Student: The target is the anti-sigma factor antagonist from Desulfocurvibacter africanus.

Target sequence: MDMEDRKENGRLVIRVSGRLDSATAPRFEERLMAAISGGEKRIAVNFESLEYISSAGLRVLLKAARELKTAGGGLALCCMRDYIREVFDLSGFVSIIPVVATEGEALNKIG

Starting minibinder: PPPAPDDDARRARLLRQIRRGQNRFLRRLLNEGADDEEFKAAARQLKRLFKEFARVARRLGDGPRARIARFLIQFVDPYV

The two are predicted to dock like this:
């Protein structure tokens, strides 16, 4: 699993590649929590190159969404491949975290 | 086993039940970190619904959704 960060007009964009499973989810969680502790309130996660997500990965996203909501900000996810999108559709996560087609849309959603 | 005549309707009904249960469950989990008996009962209900959905999806030849439903049983299981 690889992660690349950048800032876009005061918003953090993280691109995640590979697999979010029980072996890699702790690194993703550490990165998100460090960003939130450092004051980031608006985060977009680009899943264009994400190949797999486990229940551990879903829990990290839920925690980040909770923390960002508490901080008055938000989380949005984008660019999911078909299988990944089906996980979010069937799990119902689309009802609590914005899932959109593009990074631009994600940035718009988080303000 | 082959699809039954009502499996399409059963899948649609199960999906509606899952969506209603998920809205309560995920909203509680996102906002409150709940662990009371009402929350656990909602988790048990979702687990039952995902099990039945996986069986119906498999009968309909929807392997990808059957696999996702079984995966979501694992997601819900710590809260039961």
């Amino acid at each position: 699993m690889d992660m690349e960060d950048r800032k876009e007009n005061g918003r953090l964009v993280i691109r995640v590649s590979g697999r979010l499973d029980s072996a890699t989810a702790p690194r993703f969680e550490e990165r998100l929590m460090a960003a939130i502790s450092g004051g980031e309130k608006r985060i977009a996660v680009n899943f264009e190159s994400l190949e797999y997500i486990s229940s551990a990965g879903l829990r990290v996203l839920l925690k980040a969404a909770r923390e960002l909501k508490t901080a008055g900000g938000g989380l949005a996810l984008c660019c999911m491949r078909d299988y990944i999108r089906e996980v979010f559709d069937l799990s119902g996560f689309v009802s609590i975290i914005p899932v959109v087609a593009t990074e631009g849309e994600a940035l718009n959603k988080i303000g | 086993p082959p699809p039954a005549p009502d499996d399409d309707a059963r899948r649609a009904r199960l999906l509606r039940q899952i969506r209603r249960g998920q809205n309560r469950f995920l909203r509680r989990l996102l906002n409150e970190g709940a662990d009371d008996e009402e929350f656990k009962a909602a988790a048990r209900q979702l687990k039952r619904l995902f099990k039945e959905f996986a069986r119906v999806a498999r009968r309909l030849g929807d392997g990808p959704r059957a696999r996702i439903a079984r995966f979501l049983i694992q997601f819900v299981d710590p809260y039961v």

Tutor: All structures and binding outcomes here are predictions, with no experiment behind them.

Student: What does I68V do in the binder's third helix?

Tutor: Predicted affinity is lower. I68 lies against the target's Y83, E86, V87 and L90, whereas valine, one carbon shorter, keeps only L90. The binder's Q22 also loses its hydrogen bond to the L90 backbone. This patch seems to need isoleucine's reach.

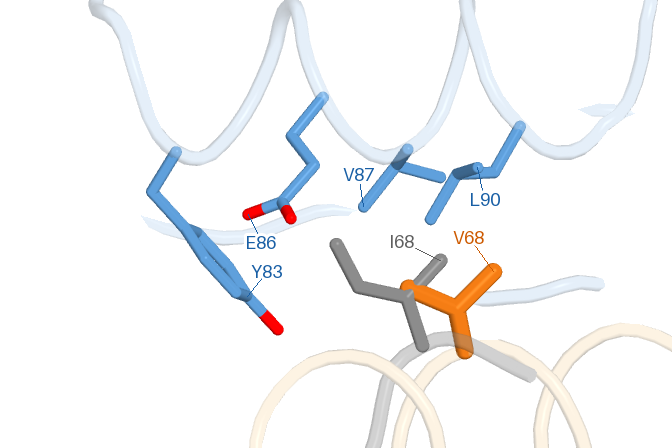
I68V beside target Y83, E86, V87 and L90, with the old side chain gray, the new one orange and target residues blue. These views use one predicted model apiece and draw its polar contacts as dashes; the text follows the consensus of the predictions, so the two can differ.

Student: What about I68K?

Tutor: It is predicted to bind much worse. Lysine forms a salt bridge with target E86 and still meets L90, but gives up Y83 and V87. Meanwhile, the binder's R65 loses its own bridge to E86. A charge is probably a poor replacement for nonpolar coverage here.

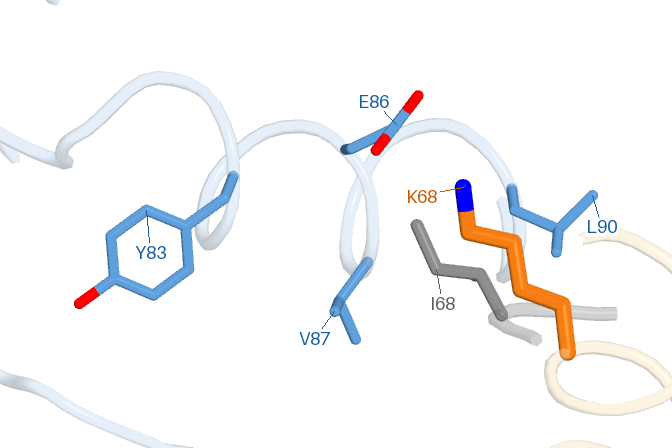
I68K near target Y83, E86, V87 and L90.

Student: And I68K+L72Q, both in that helix?

Tutor: Predicted affinity is again far lower than the working design's. Lysine makes the same exchange as before. Binder L72 rests against target L90 and S91; glutamine hydrogen-bonds to S91 but leaves L90. That new bond does not rescue the design.

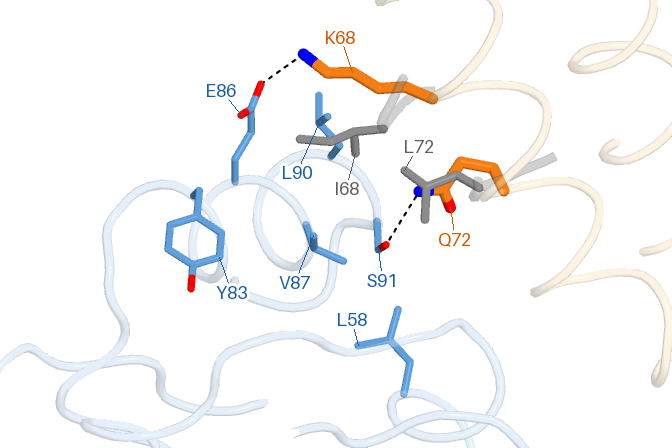
I68K+L72Q among target L58, Y83, E86, V87, L90 and S91.

Student: How does F50L fare in the second helix?

Tutor: The design is predicted to bind worse. F50 only grazes target L90, and leucine has no consistent contact with the target. So small a change hardly explains the result, though the ring may help support the binder's helices.

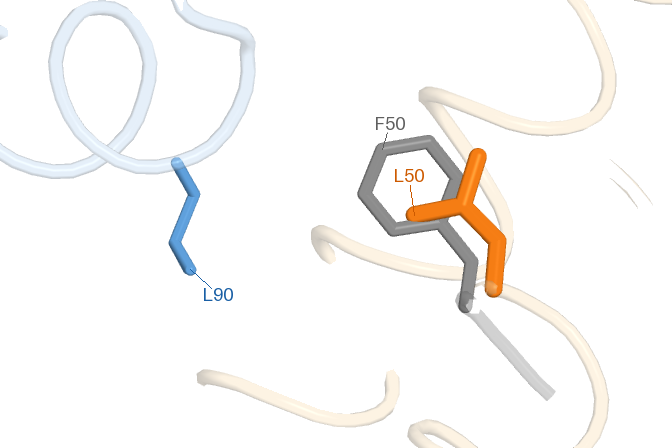
F50L near target L90.

Student: What happens with N31W+F53V, in the first and second helices?

Tutor: Predicted affinity is much lower. Binder N31 hydrogen-bonds to target K69, while tryptophan merely leans against it. Shrinking F53 to valine removes its contact with target L90. Either loss could matter, and this round cannot separate them.

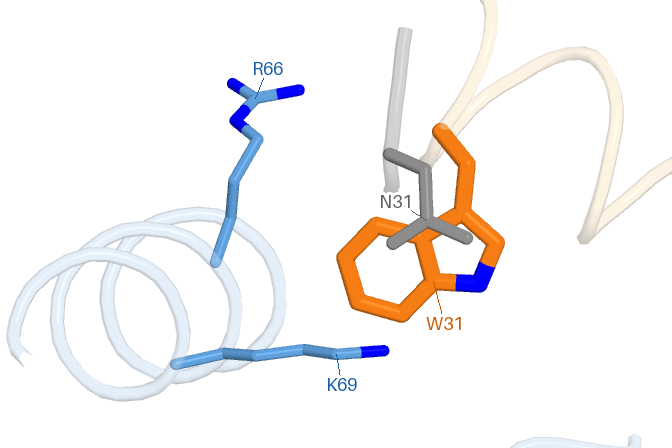
N31W beside target R66 and K69.

Student: And L26F+F50Y, in the same two helices?

Tutor: Predicted affinity is about unchanged. Phenylalanine keeps L26's contacts with target G92, F93 and I96 and adds L62, although binder L30 loses target A65. Tyrosine at 50 brushes target S91 instead of L90. There appears to be room for both rings, without a net benefit.

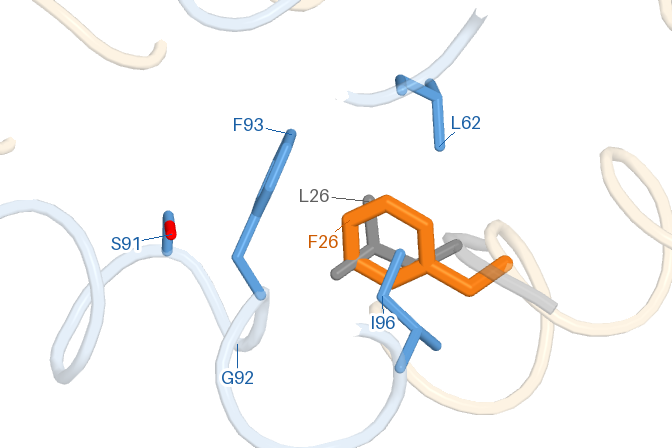
L26F among target L62, S91, G92, F93 and I96.

Student: What comes of L30F+Y79K, in the first and third helices?

Tutor: This pair is predicted to bind worse. Binder L30 sits against target L62, A65, R66 and I96. Phenylalanine trades L62 for K69 and makes a backbone hydrogen bond to R66, while binder N31 loses its bond to K69. Lysine at 79 gives up tyrosine's faint contact with target R59, a like charge that might repel it. Neither substitution can be blamed individually.

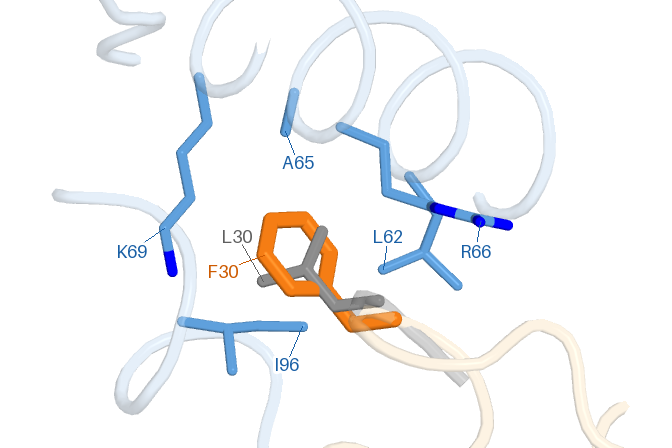
L30F among target L62, A65, R66, K69 and I96.

Student: How about Q22V+F53Y, in the first and second helices?

Tutor: Predicted affinity is far lower. Binder Q22 hydrogen-bonds to the backbone of target L90 and S91. Valine touches S91 and G92, but its side chain cannot form such bonds. Tyrosine at 53 keeps the L90 contact. The missing bonds are a plausible cause, though the added hydroxyl could also be costly.

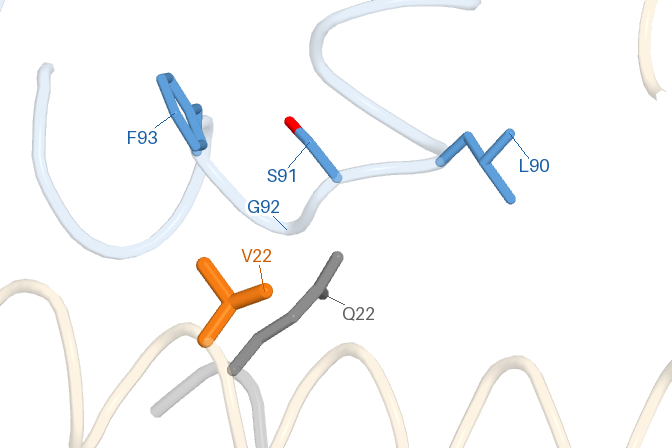
Q22V near target L90, S91, G92 and F93.

Student: What does R65H+L72N do in the third helix?

Tutor: It is predicted to bind worse. Histidine loses arginine's salt bridge to target E86 and only skims E86 and L90. Asparagine at 72, like glutamine earlier, hydrogen-bonds to target S91 but abandons L90. The new polar contact apparently cannot cover the combined losses.

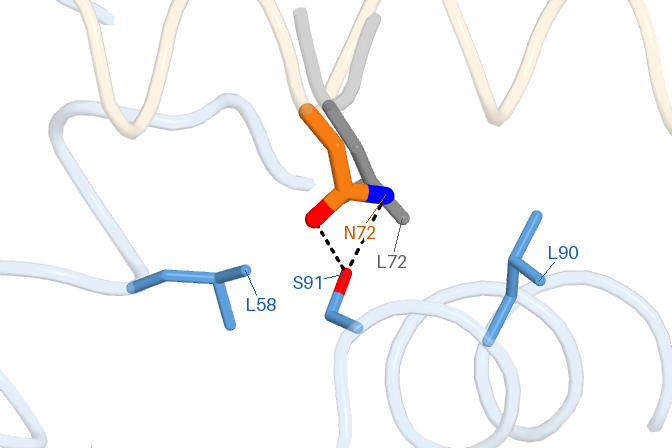
L72N near target L58, L90 and S91.

Student: And F71T, also in the third helix?

Tutor: Predicted affinity is higher, and this becomes the working design. F71 contacts target S54, S55, L58 and V87, while threonine keeps just the serines. Binder F75 also loses S55. The lost contacts do not explain the gain; perhaps a small polar residue suits this serine-lined edge better than a bulky ring.

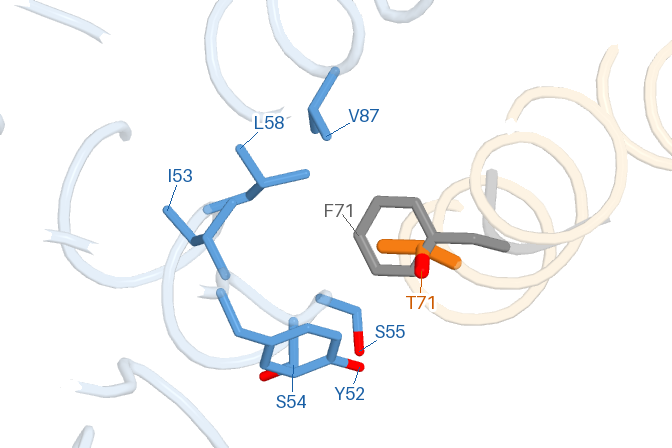
F71T near target Y52, I53, S54, S55, L58 and V87.

Student: From there, what does L30D+T71H do?

Tutor: The result is predicted to bind much worse. Aspartate loses leucine's nonpolar contacts, retaining only a glancing touch on target R66. Nearby, binder L26 and L29 lose target F93 and L62, respectively. Histidine at 71 leaves the serines to hydrogen-bond with target Y52. A charge on a largely greasy patch is a likely problem, but histidine may contribute.

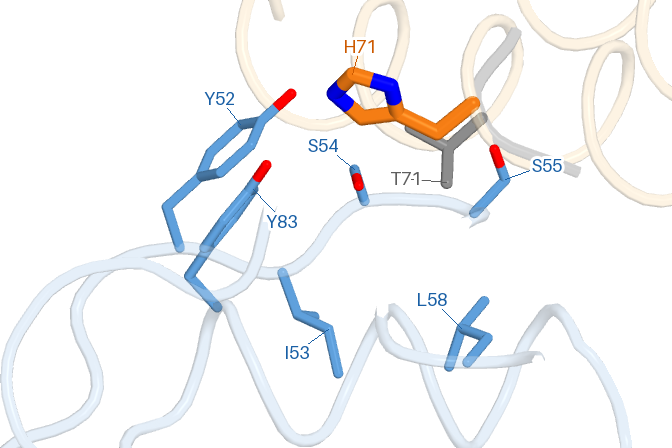
T71H near target Y52, I53, S54, S55, L58 and Y83.

Student: What about Q22H+L29M, both in the first helix?

Tutor: Predicted affinity is much lower. Histidine keeps the hydrogen bond to the target's S91 backbone but loses the one to L90. Methionine preserves L29's contact with target L62 and its backbone bond to R66. These modest differences do not readily account for so large a drop.

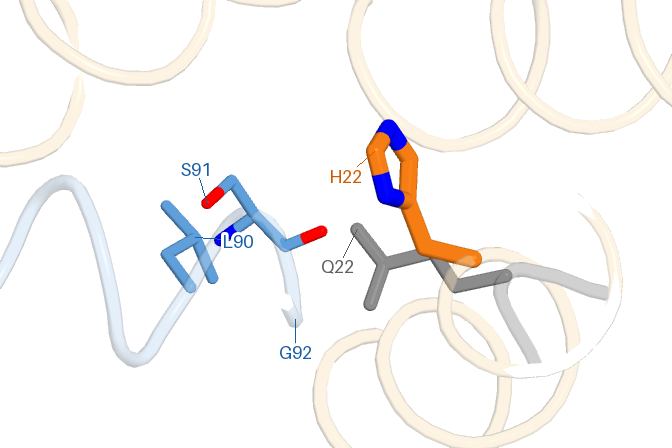
Q22H beside target L90, S91 and G92.

Student: And I18L+L30F, in the same helix?

Tutor: This is predicted to bind better and takes over as the working design. Position 18 grazes target L90 either way. Phenylalanine at 30 keeps target L62, A65, R66 and I96 and adds K69. Binder L15 now reaches L90, and binder N23 makes a backbone hydrogen bond to target S95, although Q22's bond and F53's contact with L90 disappear.

Broader coverage by the ring may help, since this time it retains L62. But L30F was also part of a pair that did worse, before T71 was present, so it cannot take sole credit.

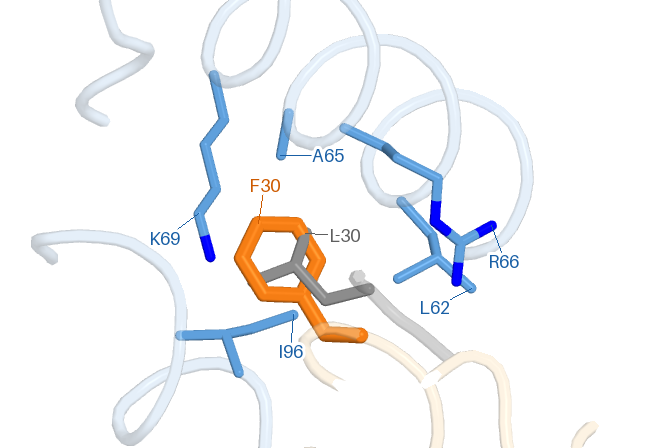
L30F against target L62, A65, R66, K69 and I96.

Student: How does Q22M+N23T compare, again in the first helix?

Tutor: Predicted affinity is about the same, so the working design stays. Methionine touches target S91 without glutamine's hydrogen bond. Threonine loses the backbone bond to target S95 and only brushes S95 and G92. Binder R19 gains target L90, which may compensate. Those hydrogen bonds look dispensable in this setting.

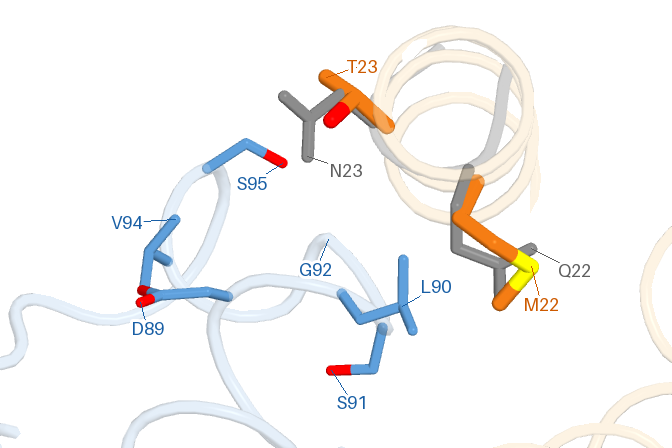
Q22M+N23T near target D89, L90, S91, G92, V94 and S95.

Student: What does A41G do in the second helix?

Tutor: It is predicted to bind about equally well, and is not kept. Neither residue makes lasting contact with the target. Glycine can destabilize a helix, but no binding penalty shows here.

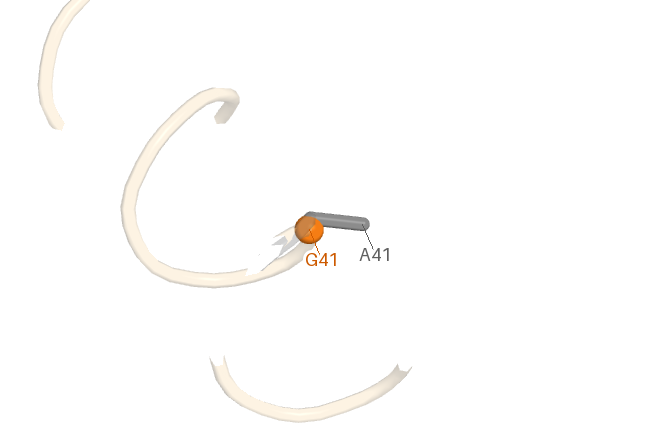
A41G, with no target residue close enough to draw.

Student: And Q74A in the third helix?

Tutor: Predicted affinity is essentially level, and Q74 stays. This position hydrogen-bonds to target R59 through its backbone, which alanine does too. That probably explains why the side chain can be trimmed.

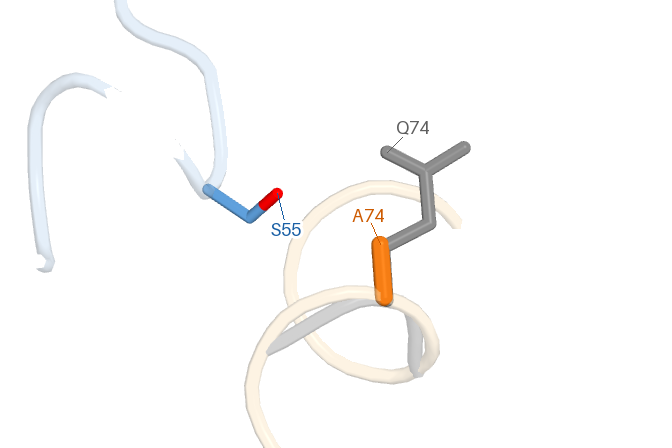
Q74A near target S55.

Student: What happens with L26T in the first helix?

Tutor: The design is predicted to bind worse. Threonine still touches target G92, F93 and I96, and adds a hydrogen bond to the S91 backbone. However, binder N23 loses its bond to target S95, and binder F50 loses target L90. Since phenylalanine was tolerated here in a pair, this site seems to prefer nonpolar bulk.

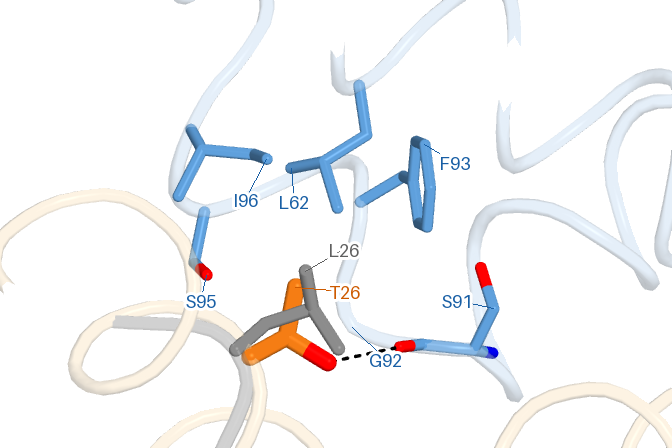
L26T among target L62, S91, G92, F93, S95 and I96.

Student: And L29Q+L72Y, in the first and third helices?

Tutor: Predicted affinity is far lower. Glutamine at 29 keeps the backbone bond to target R66 but loses L62. Tyrosine at 72 leaves target L90, touches L58, V87, S91 and F93, and hydrogen-bonds to S91 and the V87 backbone. Binder Q22 loses its S91 bond. Despite its many contacts, the ring may crowd the site, or uncovering L62 may be the larger cost.

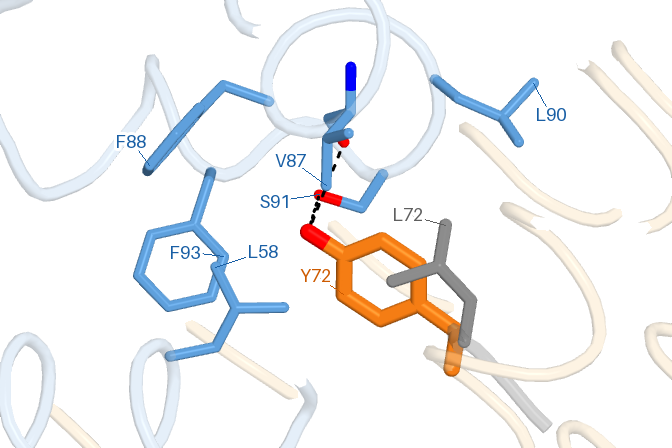
L72Y among target L58, V87, F88, L90, S91 and F93.

Student: Which design comes out best overall?

Tutor: The one carrying I18L+L30F+F71T. It is predicted to bind much better than the starting design, and its interface is modelled with confidence.

Final sequence: PPPAPDDDARRARLLRQLRRGQNRFLRRLFNEGADDEEFKAAARQLKRLFKEFARVARRLGDGPRARIARTLIQFVDPYV

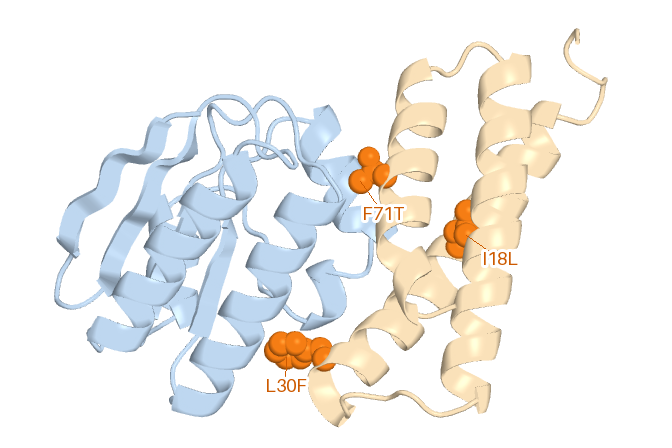
The final complex, with the target pale blue, the binder pale orange and side chains that differ from the start as orange spheres.

Student: So what does this target want from a binder?

Tutor: The predictions favor nonpolar side chains from the first and third helices. Binder I68 covers target Y83, E86, V87 and L90, where valine and lysine both do worse. Position 26 suits leucine, or possibly phenylalanine, against target G92, F93 and I96. Binder L29 and F30 cover target L62, with F30 extending to A65, R66, K69 and I96. Binder L72 and F50 meet target L90. Binder F75 lies against target L58, R59 and F93, though no substitution tests it.

Around that core, the predictions favor small, polar threonine at 71, beside target S54. The best design also retains R65's salt bridge to target E86, N31's hydrogen bond to target K69 and Q22's to the target's S91 backbone. These are changed only in pairs, so their individual worth is uncertain. Positions 41 and 74 tolerate smaller residues.

The main thing to avoid is trading nonpolar coverage for a charge or an extra hydrogen bond. That trade lowers predicted affinity at 26 and 68, and paired substitutions suggest similar caution about polar residues at 29, 30 and 72.